# Side-chain substitutions in a nanobody directed at a Selenomonadales cytotoxin

An isoleucine on one helix of this Selenomonadales cytotoxin stands out in the binding site, ringed by the nanobody's CDR2 and CDR3 side chains. All structures and binding effects described here are computed, and none has been measured.

Target: MPKISRSDKFIKELRKLVGKGVLTIEQVEKFLRLIEENPRHPSLRIKKIQGTADIFEASVNMSVRVSFQYIKPDTVYLRNIGEHDMTLKRP

Starting nanobody: EVQLVESGGGVVQPGGSLRLSCVASRITFSRFFMAWYRQTPGNQRDWLATILDDGVTDYADSVKGRFTVSRDNAKNTVYLQMNSLRPEDTALYYCRDFLGNYWGQGTLVTVSS

A model of the two together, with the target as the first chain:
Amino acid sequence: MPKISRSDKFIKELRKLVGKGVLTIEQVEKFLRLIEENPRHPSLRIKKIQGTADIFEASVNMSVRVSFQYIKPDTVYLRNIGEHDMTLKRP
Amino acid sequence: EVQLVESGGGVVQPGGSLRLSCVASRITFSRFFMAWYRQTPGNQRDWLATILDDGVTDYADSVKGRFTVSRDNAKNTVYLQMNSLRPEDTALYYCRDFLGNYWGQGTLVTVSS
């Protein structure tokens, strides 16, 4: 089971999205559980972000995306969370 | 680096109440999101409630209206108030750093007549 870590930016962005009502805490929990226990689940829609060597994108809900990196040996580092186009511009 | 210690578990009758506590050490607690989970033997941990650093909360449907999460940042403590307890609430209860890897050791709640 991977370790989860996150940037300070991710925390601030998450809080903002929850305050806007476009993201629920339950949706974040479901995302974390999938990353930890079933990372190949199709609802995550994981893909590499073009123009980066090692940054990936996953879906939390229809409009909200997370950018992340795999850090050896066992860590998923959560970089940014935002509405769809934001994570592509700032992976 | 972070230690989380749950307490307040015990045996209660159906319809009863308990308050669980989770004390965190070695952190700037006021900047952390904290969550409660529970686990029965042979099953995955179930998410129950999360409280953000600014006090915003969310709950699983199964406990909404019966359980309340709160925090006291001066005491580095998060609480779970559990009311109207049912036999299916019997479980080992954990607190967690919601966006991290730190878990408590758990406190056992048994709801039985």

Numbering is sequential along each chain, not by an antibody scheme. The isoleucine, target Ile25, belongs to a nonpolar patch with Ile11, Leu14, Val28 and Leu32, bordered by charged residues. Each round modifies the incumbent, the best design so far, and is compared with it. All substitutions are in the binder.

## Round 1: F98M

CDR3 Phe98 lies against target Ile25, Val28, Glu29 and Leu32. F98M is annotated as affinity-preserving in the prediction, and the starting design remains the incumbent. Methionine keeps only Ile25, while binder Asp97 gains a salt bridge to target Arg6 and binder Arg45 loses its backbone hydrogen bond to target Arg33. A flexible nonpolar chain apparently suffices.

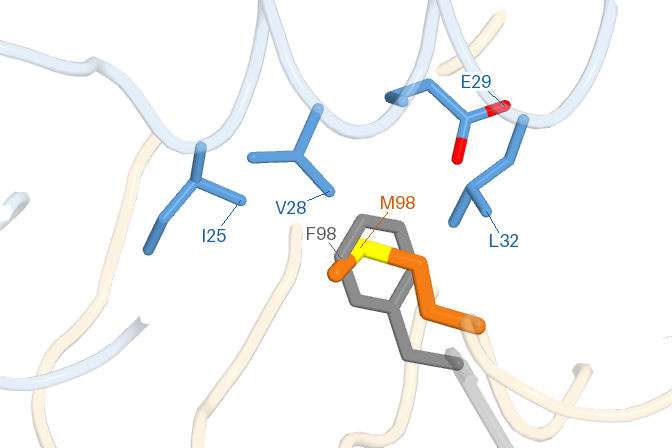
F98M beside target Ile25, Val28, Glu29 and Leu32, with the old side chain gray, the new one orange and target residues blue. Throughout, dashed lines are the polar contacts of just the one model drawn; the text follows the consensus of the predictions, so the two can differ.

## Round 2: D58N

CDR2 Asp58 packs against target Ile25 and hydrogen-bonds to the backbone of Ile25 and Glu26. The model suggests that D58N leaves affinity about where it was, and it is not adopted. Asparagine keeps the packing without the hydrogen bonds, which may contribute little or be offset by new contacts, such as binder Glu1 with target Lys3.

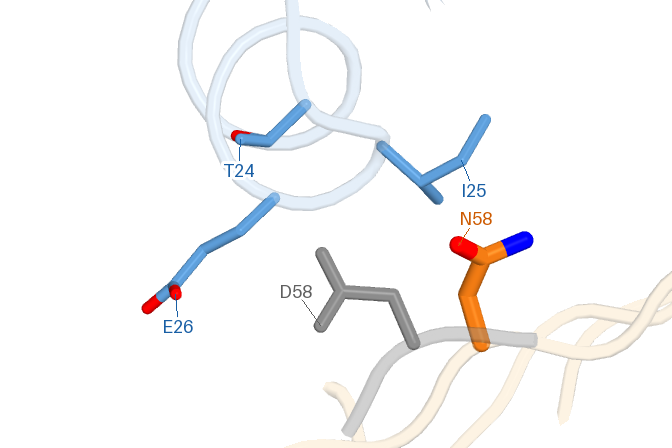
D58N beside target Thr24, Ile25 and Glu26.

## Round 3: L52F/L99K

CDR2 Leu52 contacts target Ile25, and CDR3 Leu99 contacts target Arg6 and Phe10. The predicted binding outcome for L52F/L99K is a large loss, and the pair is discarded. No reliable pose emerges. Lysine near Arg6 and nonpolar side chains is plausibly costly, but the bulkier Phe52 could also be responsible.

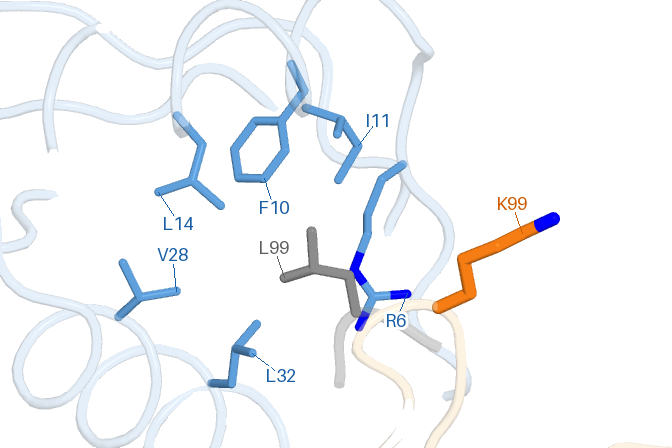
L99K with target Arg6, Phe10 and nearby nonpolar residues.

## Round 4: L99N

Leu99, the contact for target Arg6 and Phe10, now changes alone. L99N is predicted to destabilize the complex severely and is dropped. Again the model cannot place the binder with confidence. Asparagine is close to leucine in size, so the loss of nonpolar character is the likely cause.

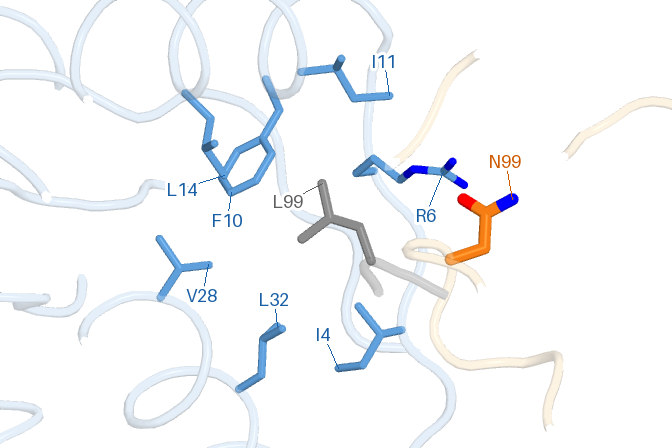
L99N laid onto the earlier design's pose, near target Arg6, Phe10 and Leu14.

## Round 5: R31T

CDR1 Arg31 only grazes target Asp8. R31T is annotated as affinity-preserving in the model, and the incumbent stands. Threonine makes no persistent target contact, suggesting that this peripheral charge adds little.

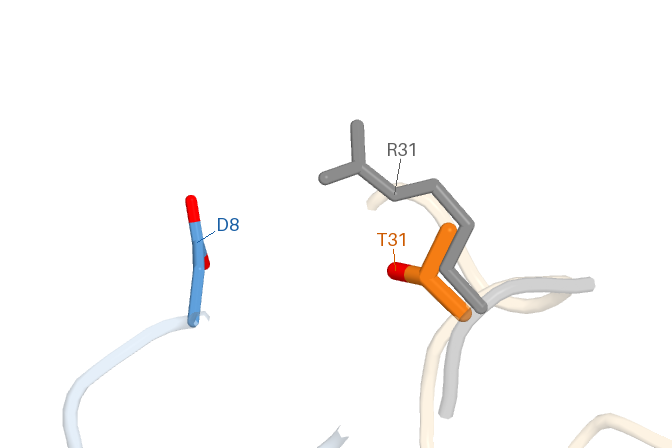
R31T near target Asp8.

## Round 6: N101D

CDR3 Asn101 packs against target Lys3 and hydrogen-bonds to the Ile4 backbone. The model suggests that N101D leaves affinity essentially unchanged, so Asn101 stays. Aspartate retains Lys3 but loses the hydrogen bond; a negative charge near the lysine may compensate.

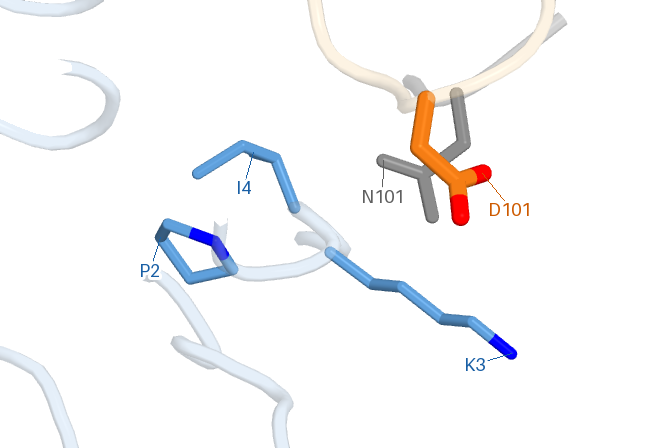
N101D beside target Pro2, Lys3 and Ile4.

## Round 7: G100V/N101G

CDR3 Gly100 brushes target Ile4, while Asn101 engages Lys3 and the Ile4 backbone. The computed outcome for G100V/N101G is a loss in binding, and neither is kept. Val100 makes no stable contact and Gly101 merely skims target Glu36. Release of the target strand probably explains the loss, though either substitution could cause it.

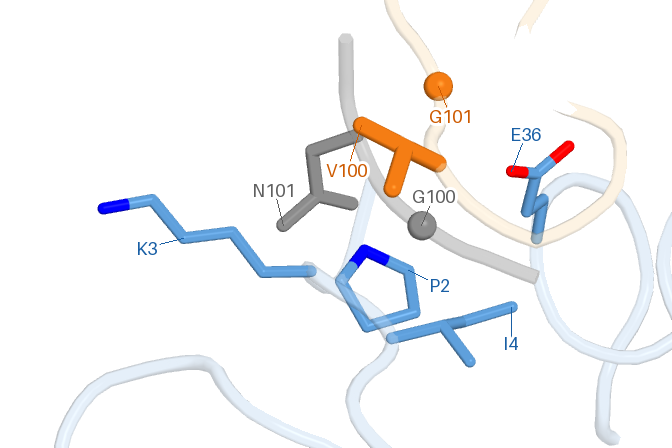
G100V/N101G with target Pro2, Lys3, Ile4 and Glu36.

## Round 8: L99Y

Tyrosine replaces Leu99, which rests on target Arg6 and Phe10. L99Y is predicted to destabilize the complex and is set aside. Tyr99 contacts Ile4 and Arg6 but not Phe10, and other contacts shift, with binder Phe33 leaving target Leu14. Together with round 4, this suggests a site suited to a compact aliphatic side chain.

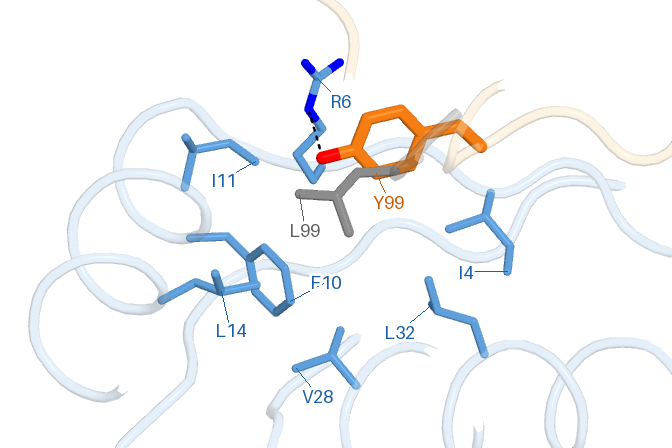
L99Y with target Ile4, Arg6, Phe10 and Leu14.

## Round 9: F32Y/T50M

CDR1 Phe32 has marginal contact with target Arg6, and CDR2 Thr50 packs against target Ile25. F32Y/T50M is annotated as strongly affinity-lowering in the prediction and is rejected. Both new residues keep those partners, but binder Leu52 loses Ile25. The longer methionine may crowd its neighbor, although it is not tested alone.

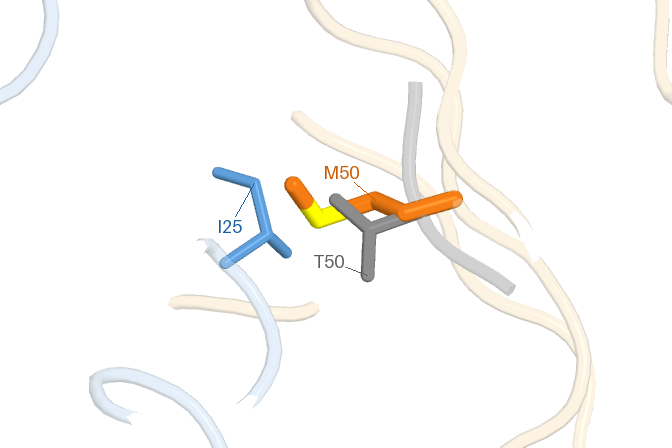
T50M beside target Ile25.

## Round 10: L52I/F98K

Leu52 and Phe98 share target Ile25, with Phe98 extending to Val28, Glu29 and Leu32. The model suggests that L52I/F98K leaves affinity far lower than before, and the incumbent is retained. The pose is too uncertain to assign contacts. Burying lysine against a largely nonpolar helix face is a likely penalty, but Ile52 cannot be excluded.

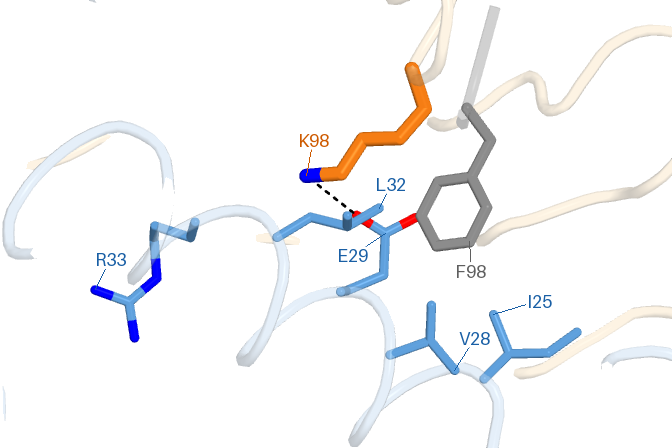
F98K with target Ile25, Val28, Glu29, Leu32 and Arg33.

## Round 11: N101S

Serine replaces Asn101, the partner of target Lys3 and the Ile4 backbone. The predicted binding outcome for N101S is a gain, and this variant becomes the incumbent. Serine keeps both interactions, so the contacts alone do not explain the improvement. A smaller polar residue may fit more easily against the strand.

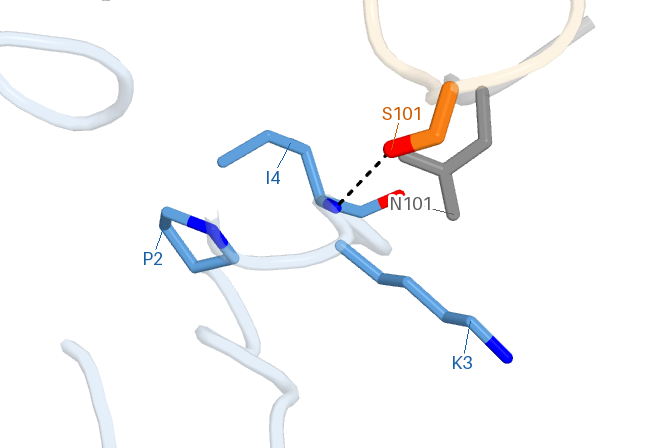
N101S beside target Pro2, Lys3 and Ile4.

## Round 12: T57S

CDR2 Thr57 sits at the fringe of target Ile25. T57S leaves the modelled stability of the complex about the same and is not carried forward. Serine makes the same faint contact, so the methyl group seems dispensable.

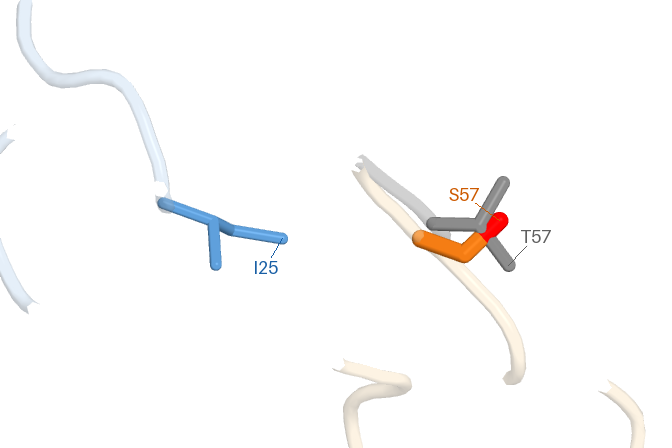
T57S near target Ile25.

## Round 13: D54A/F98P

In the incumbent, CDR2 Asp54 lightly touches target Arg15, and Phe98 covers the helix from Ile25 to Leu32. D54A/F98P is annotated as sharply affinity-lowering in the model and is discarded. Ala54 has no lasting contact, Pro98 makes only glancing ones, and binder Phe33 shifts from target Ile11 to Val28. Proline probably leaves the patch uncovered and constrains the loop, though Ala54 may contribute.

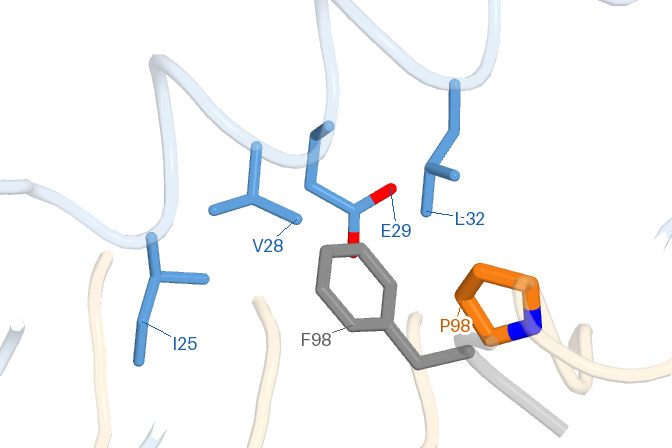
F98P with target Ile25, Val28, Glu29 and Leu32.

## Round 14: L52R/D97S

Leu52 packs against target Ile25, and CDR3 Asp97 forms a salt bridge with target Arg6 in the incumbent. The model suggests that L52R/D97S leaves affinity much lower, and neither is adopted. Arg52 still reaches Ile25, but the salt bridge disappears and binder Phe33 loses target Ile11. The missing ion pair, the added charge on a nonpolar surface, or both may be responsible.

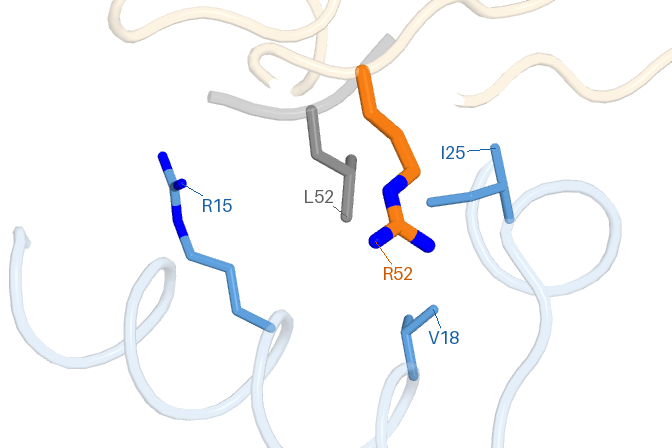
L52R with target Arg15, Val18 and Ile25.

## Round 15: D58A

Asp58 now contacts target Ile25 and hydrogen-bonds to the Glu26 backbone. The computed binding outcome for D58A is a wash, and Asp58 remains. Alanine keeps only the Ile25 packing. With round 2, this suggests that the carboxylate is not essential.

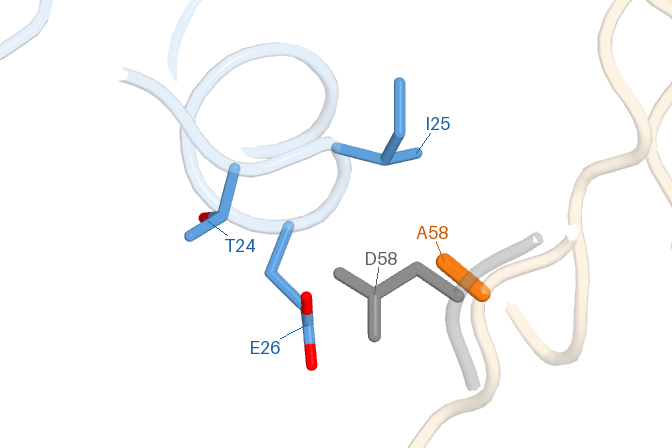
D58A beside target Thr24, Ile25 and Glu26.

## Round 16: T50L/G100N

Thr50 meets target Ile25, while Gly100 lies loosely near target Ile4, Arg6 and Glu36. T50L/G100N is predicted to destabilize the complex greatly and is dropped. Asn100 adds only faint contacts, and Leu50 keeps Ile25 while binder Leu52 loses it. The same displacement in round 9 points to crowding at position 50, though losing glycine may also strain CDR3.

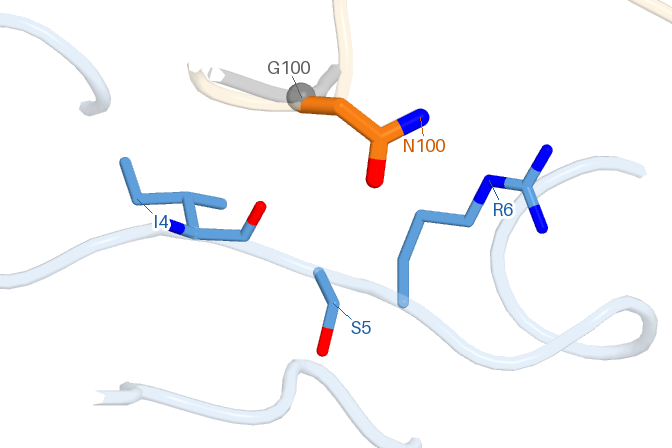
G100N beside target Ile4, Ser5 and Arg6.

## Round 17: S101L

Ser101 contacts target Lys3 and hydrogen-bonds to the Ile4 backbone. S101L is annotated as affinity-lowering in the prediction, so serine stays. Leucine keeps Lys3 but loses the hydrogen bond. Unlike aspartate in round 6, it offers no polar group in return, which may explain the difference.

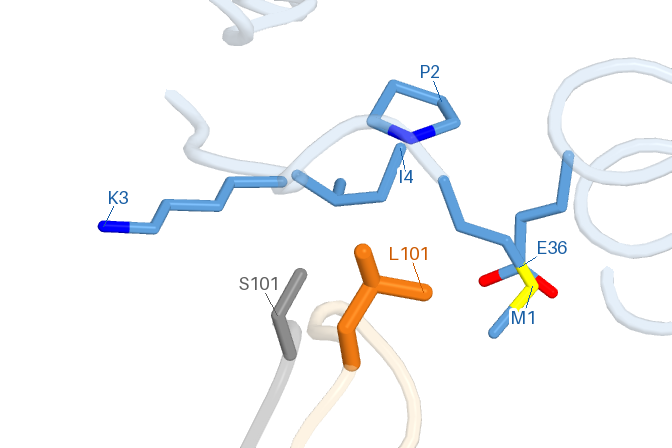
S101L with target Lys3, Ile4 and Glu36.

## Round 18: F33L/F98W

CDR1 Phe33 packs against target Ile11 and Leu14, and Phe98 against target Ile25, Val28, Glu29 and Leu32. The model suggests that F33L/F98W leaves affinity higher than before, and the variant becomes the incumbent. Leu33 keeps Ile11, while Trp98 packs on Ile25, Val28 and Glu29 and hydrogen-bonds to Glu29. Binder Leu99 leaves target Arg6 and Leu14, and binder Gln44 gains a hydrogen bond to target Arg33. The indole plausibly suits this mixed nonpolar and acidic surface, with Leu33 making room, but neither substitution can be credited alone.

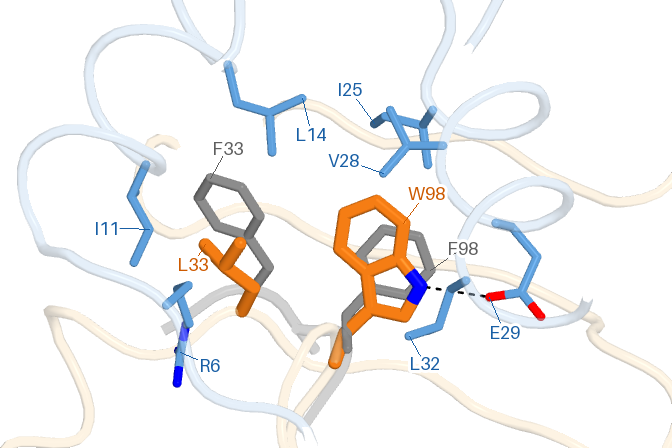
F33L/F98W with target Ile11, Leu14, Ile25, Val28, Glu29 and Leu32.

## Final design and preferences of the site

The best design overall carries F33L/F98W/N101S. It has a confidently modelled interface and is predicted to bind better than the starting nanobody.

Final nanobody: EVQLVESGGGVVQPGGSLRLSCVASRITFSRFLMAWYRQTPGNQRDWLATILDDGVTDYADSVKGRFTVSRDNAKNTVYLQMNSLRPEDTALYYCRDWLGSYWGQGTLVTVSS

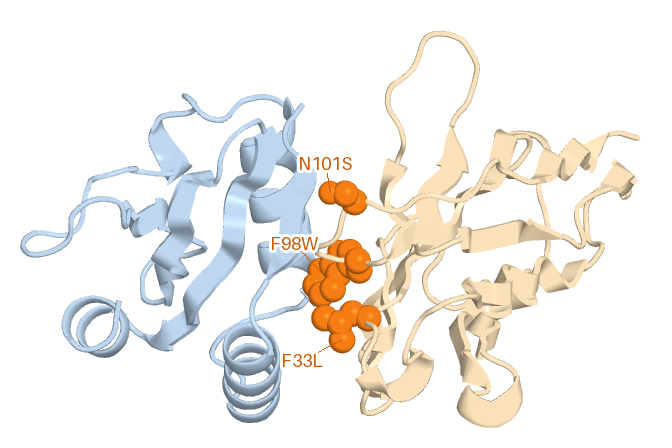
The final complex, with the target pale blue, the binder pale orange and side chains that differ from the start as orange spheres.

The predictions favor a nonpolar center: a large hydrophobic residue at binder position 98, best as tryptophan paired with Leu33, and leucine at 99, which finally lies against target Val28 and Leu32. Around target Ile25 they favor keeping Thr50 and Leu52, although replacements there appear only in pairs. At the target strand they favor Gly100 followed by a small polar residue, preferably serine.

The final model's polar rim pairs binder Asp53, Arg96 and Asp97 with target Arg15, Glu36 and Arg6, respectively, while framework Tyr37 and Gln44 supply hydrogen bonds. None of these is tested alone. Binder positions 31, 57 and 58 tolerate the substitutions tried. The predictions disfavor asparagine or tyrosine at 99 and leucine at 101 and, less certainly, bulk at 50, proline at 98 and positive charge at 52, 98 or 99.